# Design review: a nanobody against ABC-three component system middle component 6

The target was ABC-three component system middle component 6 from Lactiplantibacillus plantarum.

Target sequence: MMLLVNKATRPENTIYHIAALINDVINNSCEGIDFSSLYKVIINKFYDKQQLNSTSYMLALDFLFLVNKINIDKEGKIYVSQKNENN

Starting nanobody, numbered sequentially rather than by an antibody scheme: QVQLQESGGGLVQAGGSLRLSCAASGRTDSINAVGWFRQAPGKEREFVATVYYRSDFTVYADFVKGRFTLSRDNAKNMVYLQMNSLKPEDTAVYYCGAGRRLLFALLAAAYDYWGQGTQVTVSS

In silico complex, binder last:
């Protein structure tokens, strides 16, 4: 089940919008943030106590990883991706 | 190696409830997520819900709409899926899967271990 955008989806709930919000938060952080804490930050900062669809949030993280914008470590902390280096 | 065993399925009237259990055994120290998927005849496995072991984060498929609740008992290596307000459309074999990855948990392919499944049948 992979729905990126359809005409019934509100703009603030699209994968691309959520990904932009995630990017905004992690670019303003000096430290990595675990994905569950990040979820709470996104809700509190941008959704004003409203629910954020958890599958859309995880798909947005998957998308950012696939386009090499973020990495996640073994502890679940998310960092802004550096260029892939094998050294 | 990890072994998973589902239980708790059965026949229930529409509007009823069931609680599914997933018991994990073996070398479970490397497992980061346990998820529930379901499969109706002629269809692919469909994501239902996943809980992450290192955090108290749970992800639910949109069709769940608050009817199902995932919980876990770490001491017993158990994950539970409480299913309320069941509908005939929920009829399927339910599988628990365990994975080592933190991303792509909505995809069945991301899970390394699977149980045999438990049948849930919801009559109208």
């Amino acid at each position: 089940m992979m729905l990126l955008v359809n005409k019934a989806t509100r703009p603030e709930n699209t994968i691309y919008h959520i990904a932009a919000l995630i990017n905004d938060v992690i670019n303003n952080s000096c430290e990595g943030i675990d994905f569950s804490s990040l979820y709470k930050v996104i809700i509190n900062k941008f959704y004003d106590k409203q629910q954020l669809n958890s599958t859309s949030y995880m798909l947005a993280l998957d998308f950012l990883f696939l386009v090499n914008k973020i990495n996640i470590d073994k502890e679940g902390k998310i960092y802004v991706s550096q260029k892939n280096e094998n050294n | 190696q990890v072994q998973l065993q589902e239980s708790g399925g059965g026949l229930v009237q529409a509007g009823g409830s069931l609680r599914l259990s997933c018991a994990a055994s073996g070398r479970t120290d490397s497992i980061n997520a346990v998820g529930w998927f379901r499969q109706a005849p002629g269809k692919e496995r469909e994501f239902v819900a996943t809980v992450y072991y290192r955090s108290d984060f749970t992800v639910y498929a949109d069709f769940v709409k608050g009817r199902f609740t995932l919980s876990r008992d770490n001491a017993k290596n158990m994950v539970y899926l409480q299913m309320n307000s069941l509908k005939p459309e929920d009829t399927a074999v339910y599988y628990c899967g365990a994975g080592r990855r933190l991303l792509f948990a909505l995809l069945a392919a991301a899970y390394d271990y699977w149980g045999q499944g438990t049948q849930v049948t919801v009559s109208s």

All structures and binding effects here were computed, and only experiments could confirm them.

## CDR2 and the surface around target Phe35

The call for Phe57→Gly was that predicted binding fell far below that of the starting design, which remained the incumbent. In the binder's CDR2, Phe57 had rested against target Phe35, Ser36, Tyr39, Tyr57 and Met58. With glycine there, no reliable complex could be modelled. The ring probably anchored the loop on this largely hydrophobic patch, which a residue without a side chain could not cover.

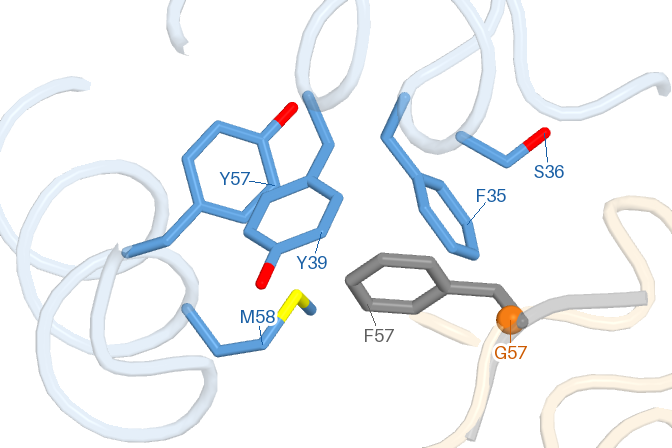
Phe57→Gly laid onto the earlier pose near target Phe35, Tyr39 and Met58, with the old side chain gray, the new one orange and target residues blue. Dashes in these pictures mark polar contacts in a single prediction; a bond that most other predictions lack is treated as absent in the text.

Tyr52→His had essentially no effect on predicted binding, and the incumbent stayed. In CDR2, the tyrosine had touched target Phe35 and Met58; histidine touched Phe35 and Ile72. Binder Leu103 meanwhile traded target Ile72 for Phe35. The smaller, more polar ring seemed an adequate substitute.

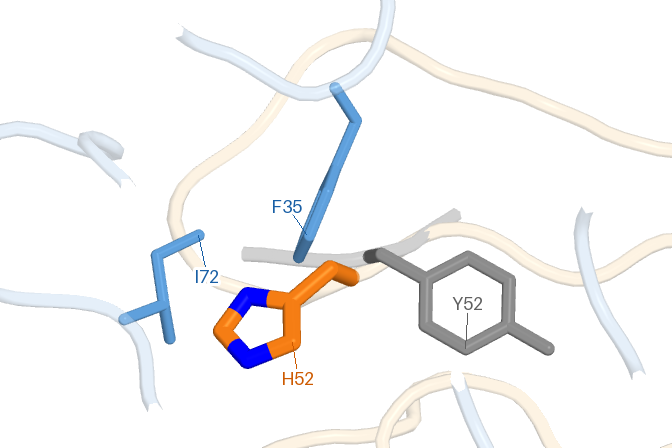
Tyr52→His beside target Phe35 and Ile72, with the old binder laid onto the new pose.

For Ser55→Phe the predicted call was better, and this mutant became the incumbent. The CDR2 serine had only grazed target Phe35 and Ser36, whereas phenylalanine lay against Asp34, Phe35, Glu75 and Gly76. Binder Arg54 and the backbone of binder Tyr60 gained hydrogen bonds to the target's Lys74 backbone and Thr55, respectively, though binder Val59 lost contact with that threonine. A longer side chain apparently filled space that serine had left open.

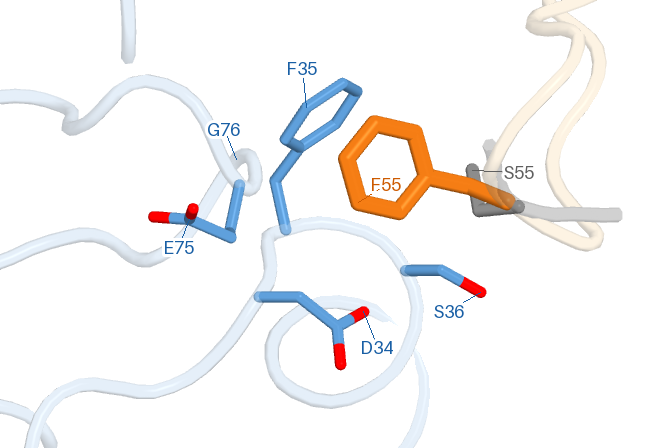
Ser55→Phe among target Asp34, Phe35, Ser36, Glu75 and Gly76.

Set against the incumbent, the Arg54→Lys mutant was predicted to bind about the same and was not kept. Lysine preserved both the positive charge and this CDR2 position's hydrogen bond to the backbone of target Lys74. Binder Phe55 lost contact with target Asp34 at no evident cost.

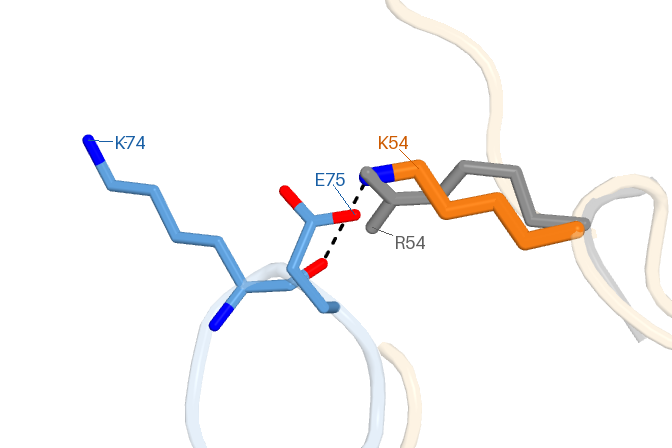
Arg54→Lys beside target Lys74 and Glu75.

## The loops behind the contact surface

Gly99→Ser was evaluated next, and this binder was predicted to bind more strongly than the incumbent, which it replaced. Neither residue at this CDR3 position touched the target steadily, but the CDR2 contacts shifted. Binder Phe55, Phe57 and Val59 gained target Met58, Ser54 and Thr55, respectively, while binder Tyr52, Phe55 and Phe57 lost target Phe35, Asp34 and Ser36. Serine may have restrained the loop more than glycine did, although the contacts alone did not explain the gain.

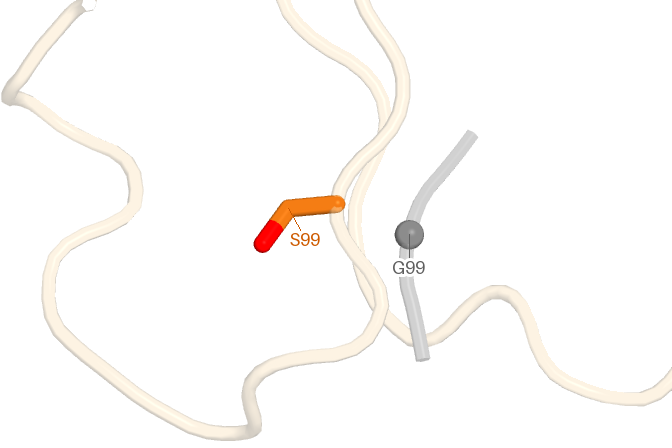
Gly99→Ser, with no target residue close enough to be drawn.

Arg54→Thr/Phe57→Trp/Leu103→Phe/Phe104→Ile left the nanobody a far weaker binder in the prediction, so the incumbent stood. No trustworthy pose emerged. In the incumbent, Arg54 had bonded to the target's Lys74 backbone, and Phe57 had covered target Phe35, Tyr39, Ser54 and Met58. In CDR3, Leu103 had met target Leu61, Phe65 and Ile72, and Phe104 had met Asp62, Phe65 and Leu66. The replacements at 57, 103 and 104 were all hydrophobic, so shape may have mattered, but no single mutation could be blamed.

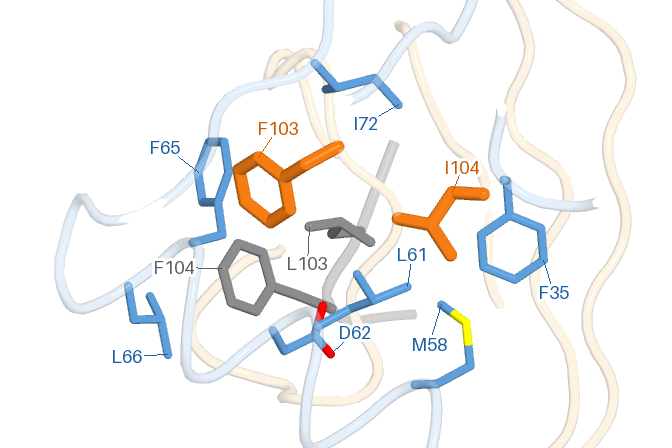
Leu103→Phe/Phe104→Ile near target Leu61, Asp62, Phe65, Leu66 and Ile72.

The call for Asn32→Ser was that predicted binding went down, and it was not adopted. This CDR1 position made no steady target contact in either form. Binder Tyr52 and Phe55 lost target Met58, and binder Phe57 lost target Ser54; they picked up target Phe35, Glu75 and Ser36, respectively. The effect was presumably indirect, through the seating of CDR2.

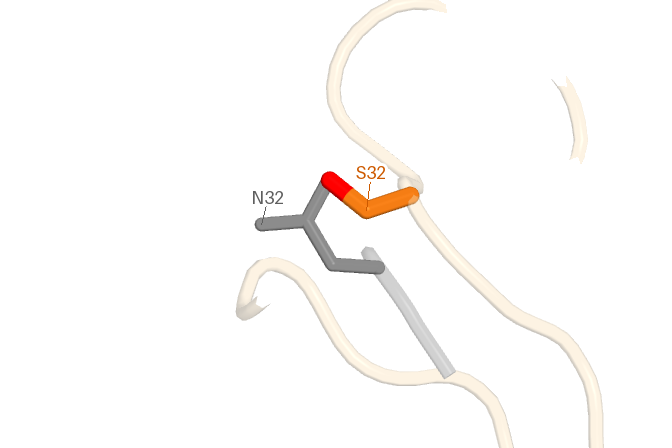
Asn32→Ser, with no target residue near enough to show.

Asp56→Gly weakened predicted binding, leaving the incumbent in place. Neither residue held a contact with the target, yet binder Phe55 came away from target Met58 and binder Leu103 from target Leu61. Glycine may have loosened the CDR2 turn between Phe55 and Phe57.

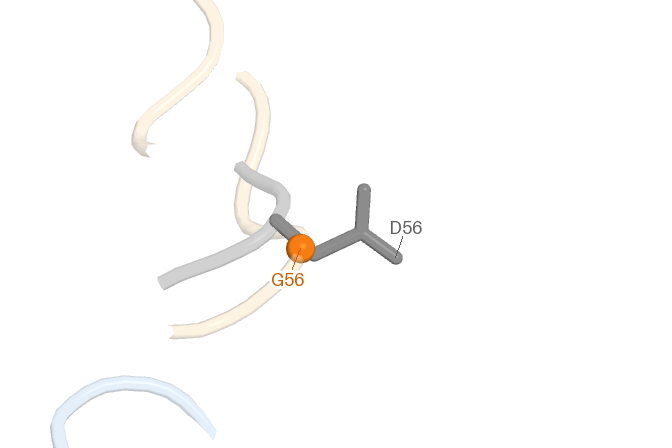
Asp56→Gly, with no target residue within drawing range.

## The target's Lys74 loop and Asp62 helix

For Arg54→Lys, now on the Ser99 background, the predicted call was no real difference, and arginine stayed. Lysine kept the hydrogen bond to the target's Lys74 backbone and also touched Glu75. Binder Tyr52 regained target Phe35, binder Phe55 exchanged target Met58 for Asp34 and Ser36, and binder Leu103 lost target Leu61. Either long, basic side chain seemed to suit this spot beside an acidic residue.

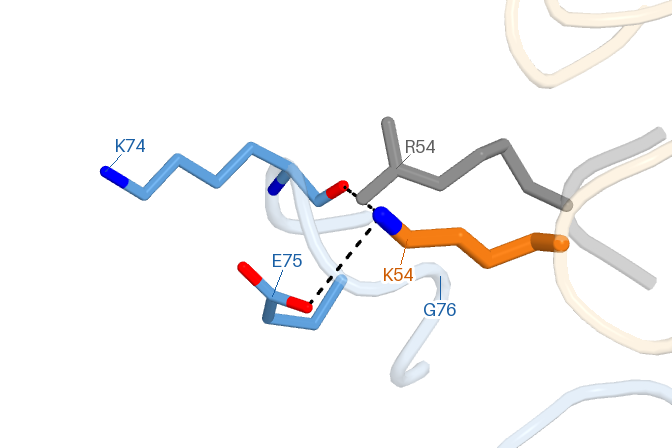
Arg54→Lys near target Lys74, Glu75 and Gly76.

Compared with the incumbent, the Val34→Met/Tyr52→His/Arg54→Gly/Asp56→Gly mutant was predicted to bind far more weakly and was dropped. Binder positions 34 and 56 stayed clear of the target, and His52 kept the tyrosine's contact with target Met58. Gly54 lost the bond to the target's Lys74 backbone and only brushed Ser36. Binder Phe57 also slipped off target Phe35 and Met58. The added glycines may have unsettled CDR2, though the mutations' separate shares could not be resolved.

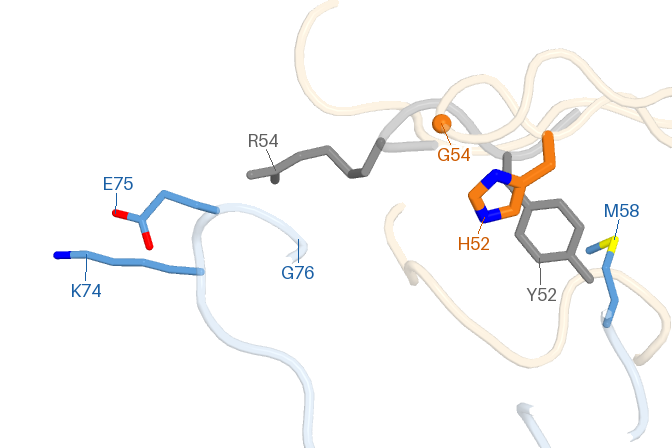
Arg54→Gly/Tyr52→His near target Met58, Lys74, Glu75 and Gly76.

When Phe104→Tyr was evaluated, the mutant was predicted to bind more weakly than the incumbent, which was retained. Tyrosine kept this CDR3 position's backbone hydrogen bond to target Asp62 and its packing against Asp62 and Phe65, but it no longer reached Leu66. Binder Phe55 also lost target Met58. The added hydroxyl probably sat poorly on this nonpolar stretch of helix.

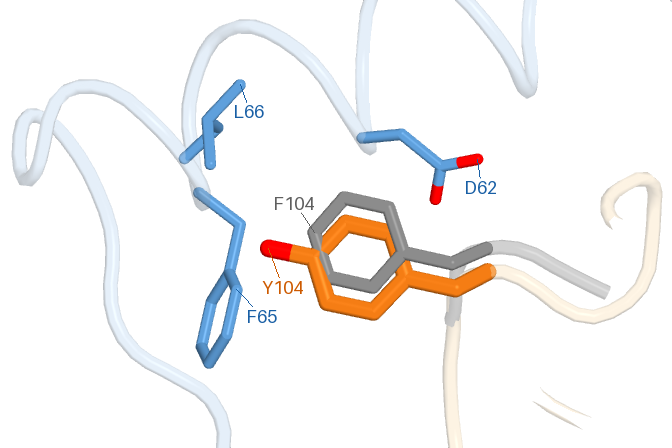
Phe104→Tyr against target Asp62, Phe65 and Leu66.

## The rim at target Asp34 and the neighboring hydrophobic face

Asn32→Ser/Phe55→Gln/Asp56→Gly/Ala105→Leu made the nanobody a stronger binder in the prediction, and the whole set passed into the new incumbent. Only position 55 touched the target steadily. Phenylalanine there had contacted target Phe35, Met58, Ile72 and Gly76. Glutamine lay along Asp34, Phe35 and Ser36, with hydrogen bonds to Asp34 and the Glu75 backbone. Binder Tyr52 moved from target Met58 to Phe35, and binder Phe57 from target Ser54 to Ser36.

An amide plausibly suited this polar rim, but this mutant alone could not assign the credit. Ser32 and Gly56 had each been unfavorable alone, so they were either outweighed or behaved differently in combination.

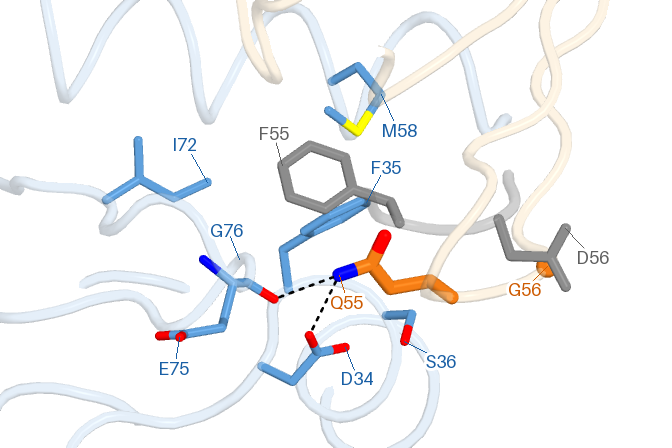
Phe55→Gln/Asp56→Gly near target Asp34, Phe35, Ser36 and Glu75.

The call for Tyr52→Phe/Arg54→Gly/Leu102→Tyr/Leu106→Asp was that predicted binding dropped sharply, and the incumbent held. Phe52 kept target Phe35 and added Met58, while Gly54 gave up the arginine's contact with target Glu75. In CDR3, Tyr102 met target Phe35, Ile72 and Gly76, where leucine had met Ile72 and Lys74. Leu106 had rested on target Thr55 and Leu59, but aspartate instead put a negative charge near target Asp62. Binder Gln55 also lost its bond to target Asp34, bonding to the Phe35 and Gly76 backbones instead. Charge repulsion was a plausible contributor, though it was not tested separately.

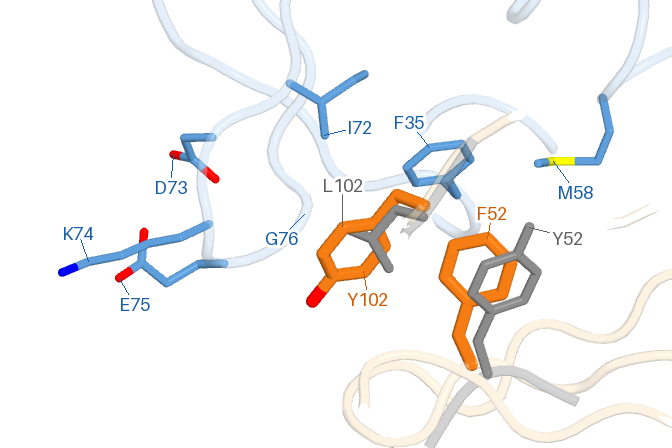
Leu102→Tyr/Tyr52→Phe near target Phe35, Met58, Ile72, Lys74 and Gly76.

Thr58→Ile/Val59→Lys/Phe104→Gln/Leu106→Pro greatly weakened predicted binding and was discarded. The mutant had no dependable pose. Binder Thr58 had only skimmed target Ser54, but Val59 had sat on target Ser54, Thr55 and Met58. Binder Phe104 and Leu106 had covered the same helix from target Thr55 to Leu66. Charged and polar replacements, with a proline constraining CDR3, may together have stripped away much of this packing.

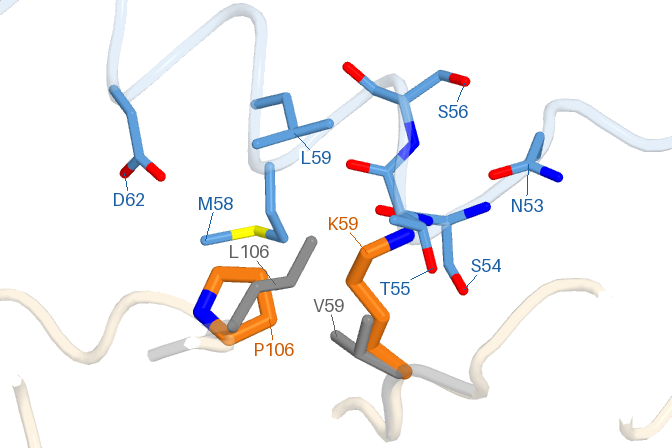
Val59→Lys/Leu106→Pro laid onto the earlier pose near target Ser54, Thr55, Met58 and Leu59.

For Gln55→Phe the predicted call was worse, so glutamine stayed. The ring touched target Phe35, Glu75 and Gly76 but could not replace the hydrogen bonds to Asp34 and the Glu75 backbone. Binder Arg54 also lost target Glu75. This reversal isolated position 55: in this background glutamine was preferred, probably because it offered both reach and polar partners.

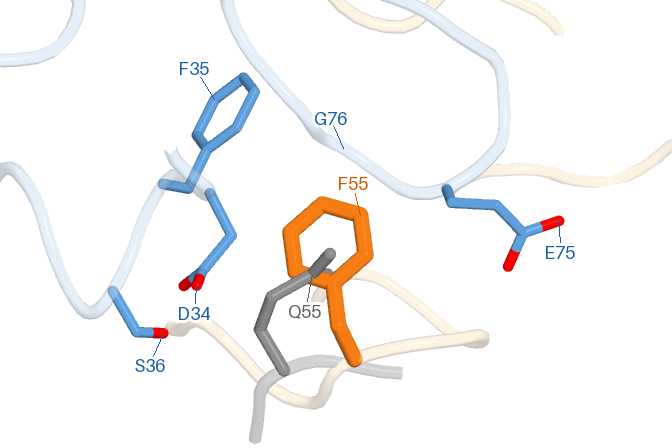
Gln55→Phe among target Asp34, Phe35, Ser36, Glu75 and Gly76.

Against the incumbent, the Leu102→Arg mutant was predicted to bind far more weakly and was not carried forward. Arginine kept the leucine's contacts with target Ile72 and Lys74 and added hydrogen bonds to the Asp73 and Lys74 backbones. However, binder Gln55 lost its bond to target Asp34 and its contact with Phe35, and binder Arg54 left target Glu75. The long, charged side chain may have disturbed CDR2 or been costly to bury beside Ile72, outweighing its new bonds.

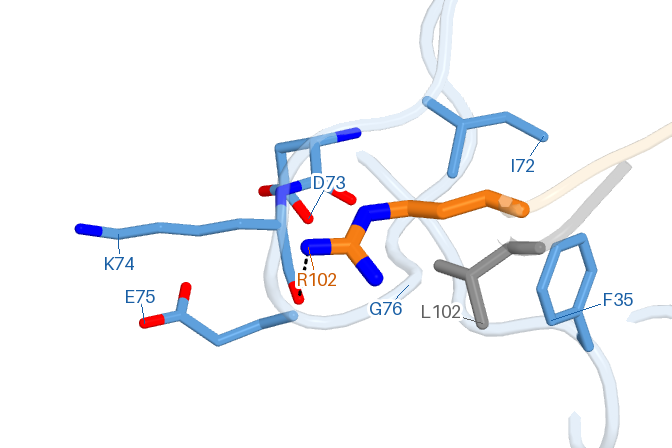
Leu102→Arg near target Ile72, Asp73, Lys74 and Glu75.

On evaluation, Phe57→Tyr gave a binder predicted to be far weaker than the incumbent, which stayed. Tyrosine still touched target Phe35 and Ser36 but lost Tyr39 and Met58. Binder Gln55 lost its bond to target Asp34 and its contact with Ser36, and binder Arg54 lost target Glu75. The site apparently could not accommodate a hydroxyl without displacing the ring and its neighbors.

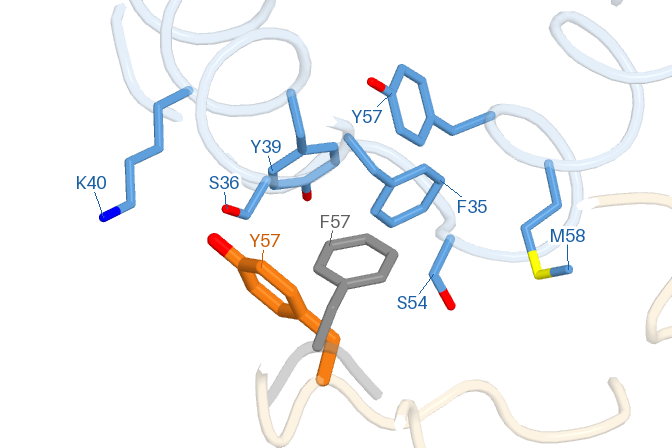
Phe57→Tyr near target Phe35, Ser36, Tyr39 and Met58.

## What this target wants from a binder

The best design overall carried Asn32→Ser/Ser55→Gln/Asp56→Gly/Gly99→Ser/Ala105→Leu. It was predicted to bind far better than the starting nanobody, with a confidently modelled interface.

Final sequence: QVQLQESGGGLVQAGGSLRLSCAASGRTDSISAVGWFRQAPGKEREFVATVYYRQGFTVYADFVKGRFTLSRDNAKNMVYLQMNSLKPEDTAVYYCGASRRLLFLLLAAAYDYWGQGTQVTVSS

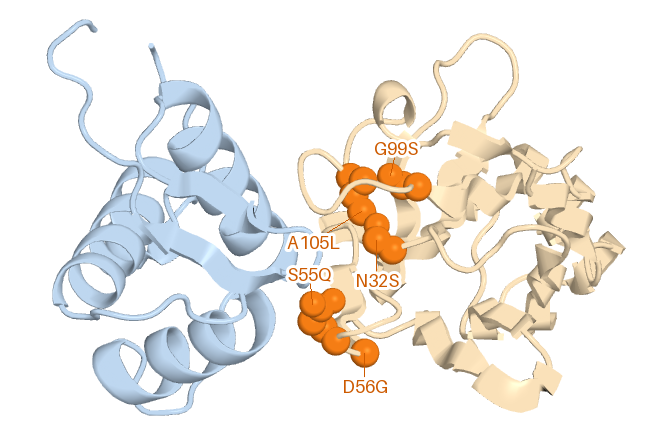
The whole final complex, with the target pale blue, the binder pale orange and the side chains that differ from the start shown as orange spheres.

The predictions favored a hydrophobic core with a hydrogen-bonding rim. In CDR2, they favored phenylalanine at binder position 57, covering target Phe35, Tyr39 and Met58, and glutamine at 55, reaching target Asp34 and the Glu75 backbone. Position 52 accepted tyrosine or histidine, and 54 accepted arginine or lysine, in the backgrounds tested.

In CDR3, they favored Phe104 against target Phe65 and Leu66, with its backbone bonded to target Asp62, and Leu102 beside target Ile72. Serine was preferred to glycine at 99 despite making no steady contact. Binder Val59, Leu103 and Leu106 supplied further nonpolar packing, although they were changed only in combinations. The binder's framework added hydrogen bonds from the Tyr60 backbone to target Ser54 and Thr55, and from its own Asp62 to target Asn53.

The predictions argued against glycine at 57, a hydroxyl on the rings at 57 or 104, and arginine at 102. Less certainly, they disfavored glycine at 54, an acid near target Asp62, and polar replacements along that helix. Ser32, Gly56 and Leu105 belonged to the best design, but none was shown to help on its own.